User: The target is a DUF995 domain-containing protein from Rhodobacterales.

Target sequence: MRPILLAAALAAATPALAAEPMSGSEFDAYTQGRTLYYNNHGTAYGVEEYLPGNRVRWSFLDGQCKEGYWYESEQFICFVYEDQPGAPQCWTFWNEPGGMRALFEDDPSATELYEVTDAEEPMLCLGPDVGV

Starting antibody Fv: VH: EVKLEESGGGLVQPGGSMKLSCAASGFTFSKYPMNWVRQSPEKGLEWVAEILKKRELEAIYYAESVKERFTILRDDSKSSVYLQMNSLRAEDTGIYYCSRVKYLLDRGLISIMDVWGAGTTVTVSS VL: DIQMTQSPTSLSASVGETVTITCRTSENINSYLTWYQQKQGKSPQVLVYNADNLEDGVPSRFSGSGSGTQYSLKINSLQPEDFGTYYCQHNLKFPLTFGGGTKLEIK

A model of the two together, with the target as the first chain:
């Protein structure tokens, strides 16, 4: 009577290694020339237009826009906007199957954003606060 | 317990030099920007300098009144921030606090000084 | 530099009264304003951030308001532990600046 040997199918369901954060070059390649919409906990949060030379234009979808730029600092992508020129916002970005995921300050309890493909509202820049 | 402890204050003559130290404990020091703020009876609280966390461009900012005389430094391996003060003047007299900066995101970046040390006194007098 | 003008410079009030402290700025700071409380012989502590958000553990009798160039801190039903000095501070851009302070005395 021969023992039955089960071949283990390697279905690697290991969550252990989170994808590495996007580098600045990966982030640039993904974002350049695009306008990307972000949700927080399933609710529309804002939209970012990515311009040449690491420039950006952000809106909280309220008809107001602010301009800024981004740079890489270690594993973070940091943004500086015109309304707070000395205050960089630093995020970790991951390129995931559904789009980018971003975590503020690499803190799981802080703001977390998800890229979405079905934007509810267009990016509008109205009034005197429209950037250059 | 999150704690900041300043040291190195004392009496110094005008034109002299002094180095303040701030030792941090109870948190991951490298994740936080750090400040020096001073206080005098005449001016109240006066921001002196900020050094950002390592993963940023390590930008350093100074008040105009201390620029080119003071140098803020951090050593993440020692969980410490320092203030090297040169060419001291009578108006530099005061209590010097180090403080931790906490970033919050609420429709914009909010920067608050959420933890302060007890302060160290600097007296610039002949 | 953004100038921060607090008023009054000092204030006496009785326990149970409501007091208001104001902070005027030399330019629009977009509600990037923090209120600090400093009790005698202690270091400052955050009360209110972003003009109207209470820091955790701050009693609800404190409230912040304002926008643009004018901001206020209100203390309802003043308690003995509320006396000390109050400072406003902006974090719009460097250099950071504080108001001159308001000394609140209980009488």
């Amino acid at each position: 009577m021969r023992p039955i040997l089960l071949a283990a199918a390697l279905a690697a369901a290991t969550p252990a290694l989170a994808a590495e954060p996007m580098s600045g070059s990966e982030f640039d390649a993904y974002t350049q020339g695009r306008t990307l919409y972000y949700n927080n906990h399933g609710t529309a949060y804002g939209v970012e237009e990515y311009l040449p030379g690491n420039r950006v234009r952000w809106s909280f979808l309220d008809g107001q826009c602010k301009e800024g730029y981004w740079y890489e600092s270690e594993q973070f992508i940091c943004f500086v906007y015109e309304d707070q020129p000395g205050a960089p916002q630093c995020w970790t970005f991951w390129n995931e199957p559904g789009g980018m995921r971003a975590l503020f300050e690499d803190d799981p309890s802080a703001t977390e954003l998800y890229e979405v493909t079905d934007a509810e509202e267009p990016m509008l820049c109205l009034g005197p606060d429209v950037g250059v | 317990e999150v704690k900041l402890e300043e040291s190195g204050g004392g009496l110094v003559q005008p034109g002299g030099s002094m180095k303040l130290s701030c030792a941090a404990s109870g948190f991951t020091f490298s994740k936080y920007p750090m400040n020096w703020v001073r206080q005098s009876p005449e001016k109240g609280l006066e921001w002196v300098a900020e050094i950002l966390k390592k993963r940023e461009l390590e930008a350093i900012y100074y008040a105009e009144s201390v620029k080119e005389r003071f140098t803020i430094l951090r050593d993440d391996s020692k969980s410490s921030v320092y203030l090297q003060m040169n060419s001291l003047r009578a108006e530099d007299t005061g209590i010097y606090y180090c403080s931790r900066v906490k970033y919050l995101l609420d429709r914009g970046l909010i920067s608050i000084m959420d933890v302060w040390g007890a302060g160290t006194t600097v007296t610039v007098s002949s | 530099d953004i100038q921060m003008t607090q008023s009054p410079t000092s204030l006496s009030a009785s326990v149970g009264e409501t007091v208001t402290i104001t902070c005027r700025t030399s330019e629009n700071i977009n509600s990037y304003l923090t209120w600090y409380q400093q009790k005698q012989g202690k270091s400052p502590q955050v009360l209110v951030y972003n003009a109207d958000n209470l820091e955790d553990g701050v009693p609800s009798r404190f409230s912040g308001s304002g926008s643009g160039t004018q901001y206020s801190l209100k203390i309802n039903s003043l308690q003995p532990e509320d006396f000390g000095t109050y400072y406003c501070q902006h974090n719009l851009k460097f250099p950071l600046t504080f108001g001159g302070g308001t000394k609140l005395e209980i009488k």

Advisor: The structures and binding effects that follow, however plausible, are computed rather than measured.

User: Numbering each chain sequentially, light-chain Tyr32 hydrogen-bonds to target Asp83 and rests against Gln84. What does Y32I do?

Advisor: It ranks worse than the start, which remains the running best. The variant cannot be placed reliably. Isoleucine has neither the hydroxyl nor the flat ring, so it probably fits this polar loop less well.

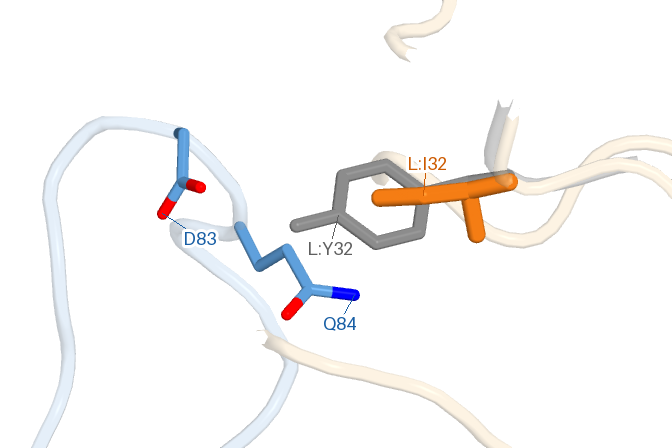
Light-chain Y32I is overlaid on the earlier pose near target Asp83 and Gln84, with the old side chain gray, the new one orange and target residues blue. Each close-up shows one of several predicted models, with close polar atoms joined by dashes; the text follows the consensus of the predictions, so the two can differ.

User: Heavy-chain Leu57 contacts target Tyr71, Tyr103 contacts Phe104, and Leu105 lies against Gln89, Trp91, Phe104 and Thr111. How does L57F/Y103W/L105S fare?

Advisor: This design is inferior by the score and is dropped. Its binding geometry is uncertain. Serine plausibly leaves an aromatic patch uncovered, but either enlarged side chain could also be responsible.

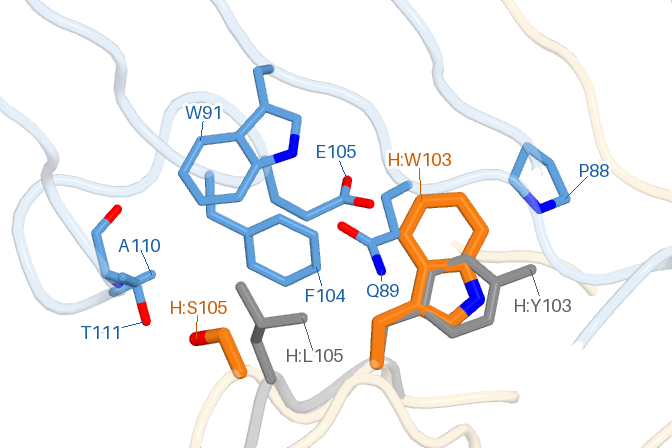
Heavy-chain L105S and Y103W are overlaid on the earlier pose near target Gln89, Trp91, Phe104 and Thr111.

User: Heavy-chain Glu56, in CDR-H2, sits near the like charge of target Glu105. What about E56D?

Advisor: The modelled interface improves, making this the running best. Asp56 grazes target Tyr71, Pro88 and Cys90, and heavy-chain Arg55 gains contact with Cys90. The shorter side chain probably keeps its negative charge farther from Glu105.

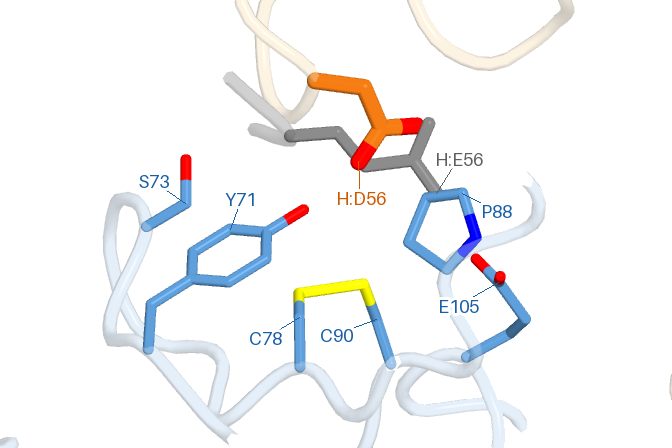
Heavy-chain E56D is shown with target Tyr71, Pro88, Cys90 and Glu105.

User: Heavy-chain Arg55 has a backbone hydrogen bond to target Ser73, contacts Phe76 and Cys90, and pairs with Glu105. Heavy-chain Leu109 has a backbone hydrogen bond to target Gln84 and covers Ala87, Gln89 and Phe104. Light-chain Lys93 has no lasting contact. What happens with heavy-chain R55K/L109N plus light-chain K93R?

Advisor: The design ranks far worse and is set aside, with no dependable pose. Lysine lacks arginine's flat guanidinium group and asparagine lacks leucine's hydrophobic surface. Either loss could matter, but the three substitutions cannot be separated.

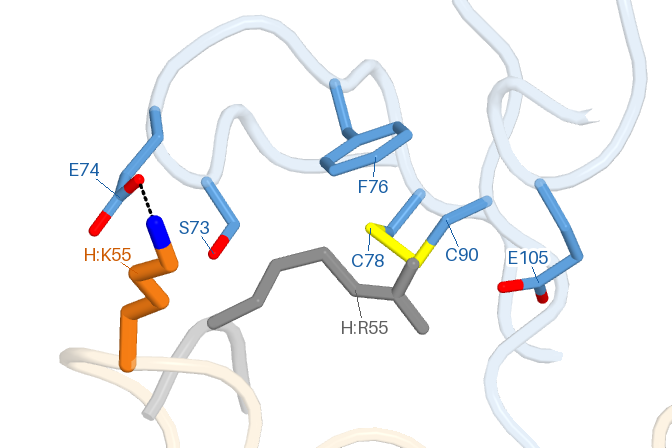
Heavy-chain R55K is shown with target Ser73, Phe76, Cys90 and Glu105.

User: In CDR-H3, heavy-chain Tyr103 now touches target Phe104 and Glu105, Leu105 covers the Trp91 patch, and Arg107 lies against Phe60 while pairing with Asp62. What does Y103D/L105I/R107F give?

Advisor: The modelled interface deteriorates sharply, so the running best stands. The new contacts are unclear. Possible causes include an acid placed near target Glu105, an altered hydrophobic shape and a lost salt bridge.

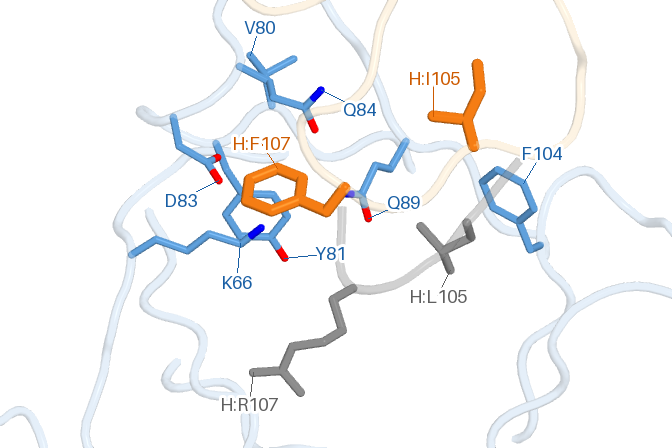
Heavy-chain R107F and L105I are overlaid on the earlier pose near target Lys66, Asp83, Gln84, Gln89 and Phe104.

User: Heavy-chain Lys54 only brushes target Glu74. How does K54Y do?

Advisor: It is far inferior by the score and is not kept. No trustworthy pose emerges, and so faint a contact hardly explains the drop. Lysine's charge may help beside this acidic region.

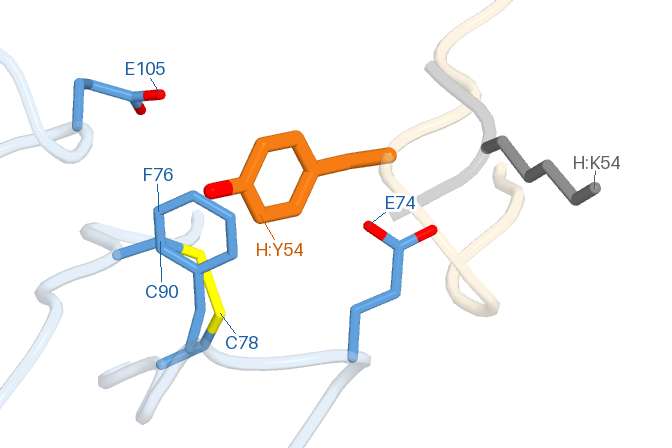
Heavy-chain K54Y is overlaid on the earlier pose near target Glu74, Phe76 and Glu105.

User: And heavy-chain K54L, replacing the same lysine beside target Glu74?

Advisor: This also ranks far worse, and Lys54 stays. The placement is again uncertain. Since both aromatic and aliphatic replacements lose, the likelier cause is removal of positive charge or disturbance of the loop, rather than ring bulk.

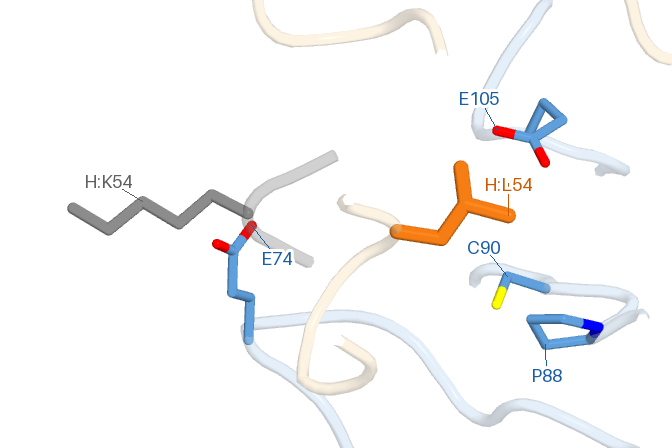
Heavy-chain K54L is overlaid on the earlier pose near target Glu74 and Glu105.

User: Heavy-chain Gly108 makes glancing contact with target Gln84 and Gln89. What comes of G108H?

Advisor: The modelled interface deteriorates, so glycine is retained. His108 does gain a hydrogen bond to target Asp83, so the contacts do not explain the result. CDR-H3 may need glycine's small size or backbone freedom here.

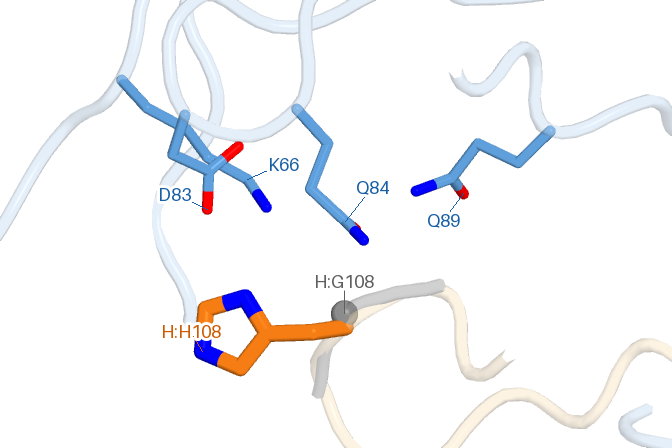
Heavy-chain G108H is shown with target Asp83, Gln84 and Gln89.

User: What about heavy-chain R107F alone, replacing the arginine that meets target Phe60 and Asp62?

Advisor: It ranks far worse and is discarded. The pose is unresolved. Phenylalanine could in principle stack with Phe60, but it cannot pair with Asp62, which suggests the charge matters. This substitution alone could account for the earlier Y103D/L105I/R107F result, though it does not clear the other two.

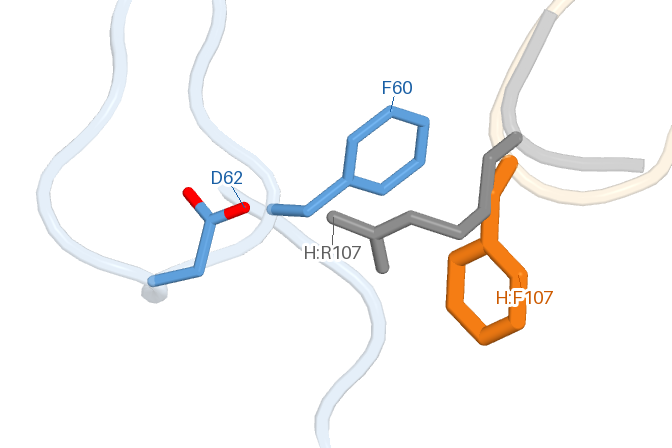
Heavy-chain R107F is shown with target Phe60 and Asp62.

User: Heavy-chain Lys53 forms a salt bridge with target Glu105. What does K53R do?

Advisor: The design is superior by the score and becomes the running best, carrying E56D with it. Arg53 keeps the salt bridge, while heavy-chain Arg55 gains contact with target Cys78, and heavy-chain Leu109 with Pro88. The guanidinium may engage the carboxylate in a geometry that seats both loops better.

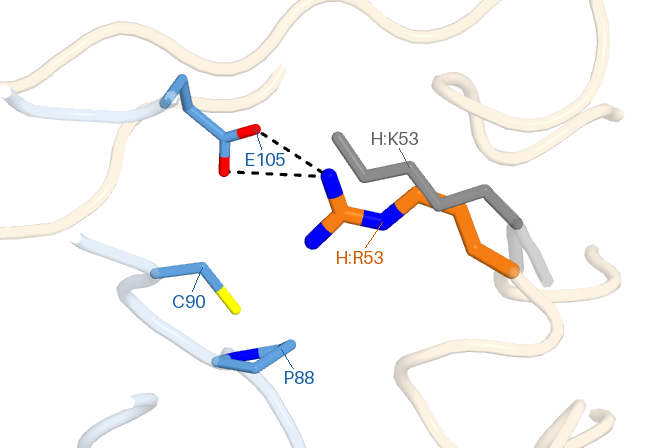
Heavy-chain K53R is shown with target Pro88, Cys90 and Glu105.

User: Heavy-chain Arg55 now lies against target Ser73, Phe76, Cys78 and Cys90, keeping its backbone bond and its Glu105 salt bridge. How does R55Y compare?

Advisor: It ranks worse, so arginine stays. Tyr55 preserves the backbone bond to target Ser73 and touches Glu74, but loses the salt bridge and the packing on Phe76 and both cysteines. Heavy-chain Leu109 also leaves target Pro88. The site appears to suit arginine's combination of reach, shape and charge.

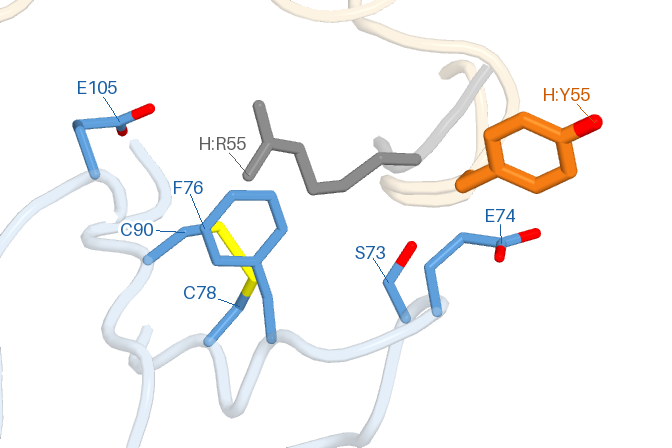
Heavy-chain R55Y is shown with target Ser73, Glu74, Phe76, Cys78, Cys90 and Glu105.

User: Heavy-chain Asp106 and Ser111 and light-chain Lys93 have no persistent target contacts. What follows from heavy-chain D106G/S111R with light-chain K93D?

Advisor: The modelled interface improves, and all three enter the running best. Light-chain Asp93, in CDR-L3, rests on target Pro85 and hydrogen-bonds to the Gly86 backbone. Heavy-chain Gly106 skims target Tyr45 and Phe60, and Arg111 skims Ala87.

Heavy-chain Lys31 and Arg55 gain salt bridges to target Asp106, and heavy-chain Leu57 regains Tyr71, while contacts with target Cys78, Gln89 and Pro88 are trimmed. The new polar pairings and a less acidic CDR-H3 may both help, but no substitution can take individual credit.

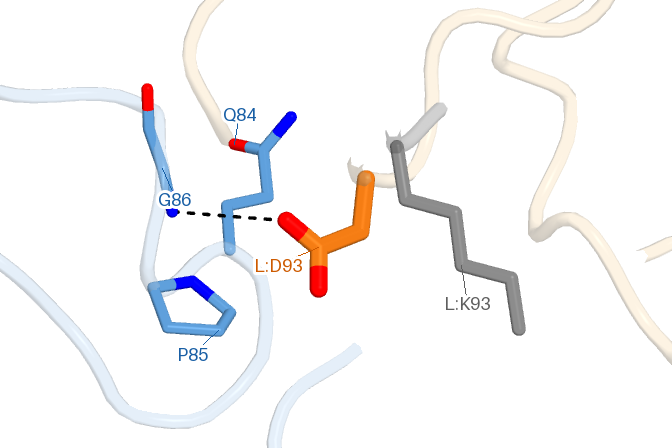
Light-chain K93D is shown with target Gln84, Pro85 and Gly86.

User: Heavy-chain Leu57 touches target Tyr71, light-chain Tyr32 now just rests on Gln84, and light-chain Asp93 holds Pro85 and Gly86. What about heavy-chain L57W with light-chain Y32L/D93H?

Advisor: The ranking is essentially unchanged, and the running best stays. Heavy-chain Trp57 only grazes target Tyr71 and Ser73, while light-chain Leu32 and His93 brush Gln84 and Pro85, respectively. The salt bridges to target Asp106 disappear, but heavy-chain Tyr103 regains Phe104 and Glu105, and Leu105 regains Gln89. These gains may offset the losses.

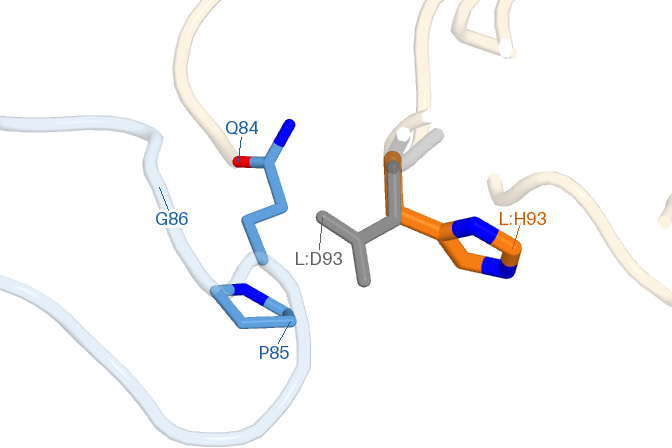
Light-chain D93H is shown with target Gln84, Pro85 and Gly86.

User: Heavy-chain Leu105 sits against target Trp91, Phe104 and Thr111. What does L105F do?

Advisor: The design is inferior by the score and is not adopted. Phe105 keeps those contacts and adds target Tyr45 and Gln89. Heavy-chain Gly106 gains a backbone bond to Tyr45, Arg55 reaches Glu74, and Tyr103 reaches Phe104. However, both salt bridges to target Asp106 vanish. The larger ring may shift the antibody into a broader but less favorable fit.

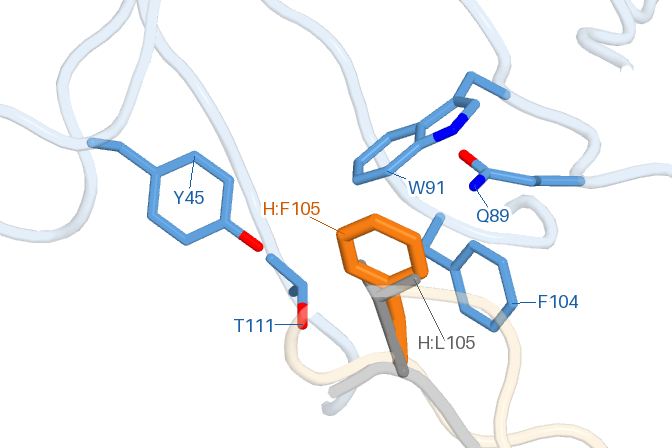
Heavy-chain L105F is shown with target Tyr45, Gln89, Trp91, Phe104 and Thr111.

User: Which design is best overall?

Advisor: The one with heavy-chain K53R/E56D/D106G/S111R and light-chain K93D. It ranks far better than the start, and its interface is predicted with confidence.

Final sequence: VH: EVKLEESGGGLVQPGGSMKLSCAASGFTFSKYPMNWVRQSPEKGLEWVAEILRKRDLEAIYYAESVKERFTILRDDSKSSVYLQMNSLRAEDTGIYYCSRVKYLLGRGLIRIMDVWGAGTTVTVSS VL: DIQMTQSPTSLSASVGETVTITCRTSENINSYLTWYQQKQGKSPQVLVYNADNLEDGVPSRFSGSGSGTQYSLKINSLQPEDFGTYYCQHNLDFPLTFGGGTKLEIK

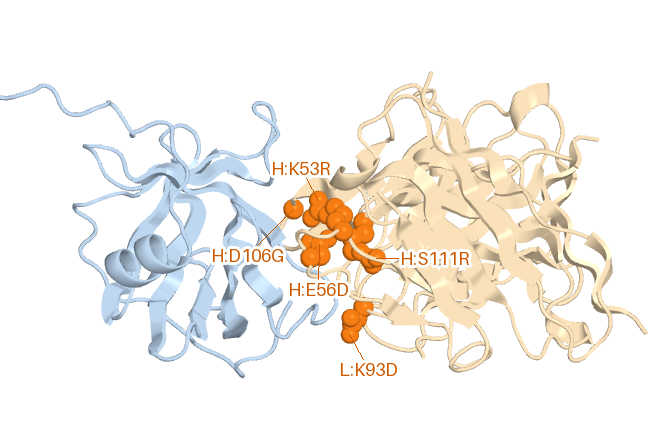
The final complex is shown with the target pale blue, the binder pale orange and side chains that differ from the start as orange spheres.

User: What does this target want from a binder?

Advisor: The predictions favor positive charges facing its acids: heavy-chain Arg53 and Arg55 at target Glu105, Arg107 at Asp62, and Lys54 near Glu74. Heavy-chain Lys31 and Arg55 also reach target Asp106, although a design without those bridges ranks similarly. At heavy-chain 56, aspartate is preferred to glutamate.

They also favor moderate hydrophobic side chains, with heavy-chain Leu105 on target Trp91 and Phe104, and Leu109 on Ala87, Gln89 and Phe104, though Leu109 is never varied alone. The target's Gln84 to Gly86 loop takes hydrogen bonds from the backbones of heavy-chain Leu109 and light-chain Leu92, and from light-chain Asp93. Light-chain Tyr32 rests alongside it, and ranks above isoleucine in the starting design.

The predictions argue against neutral replacements at heavy-chain 54, 55 and 107, and against added bulk at 105 and 108, even when it brings extra contacts.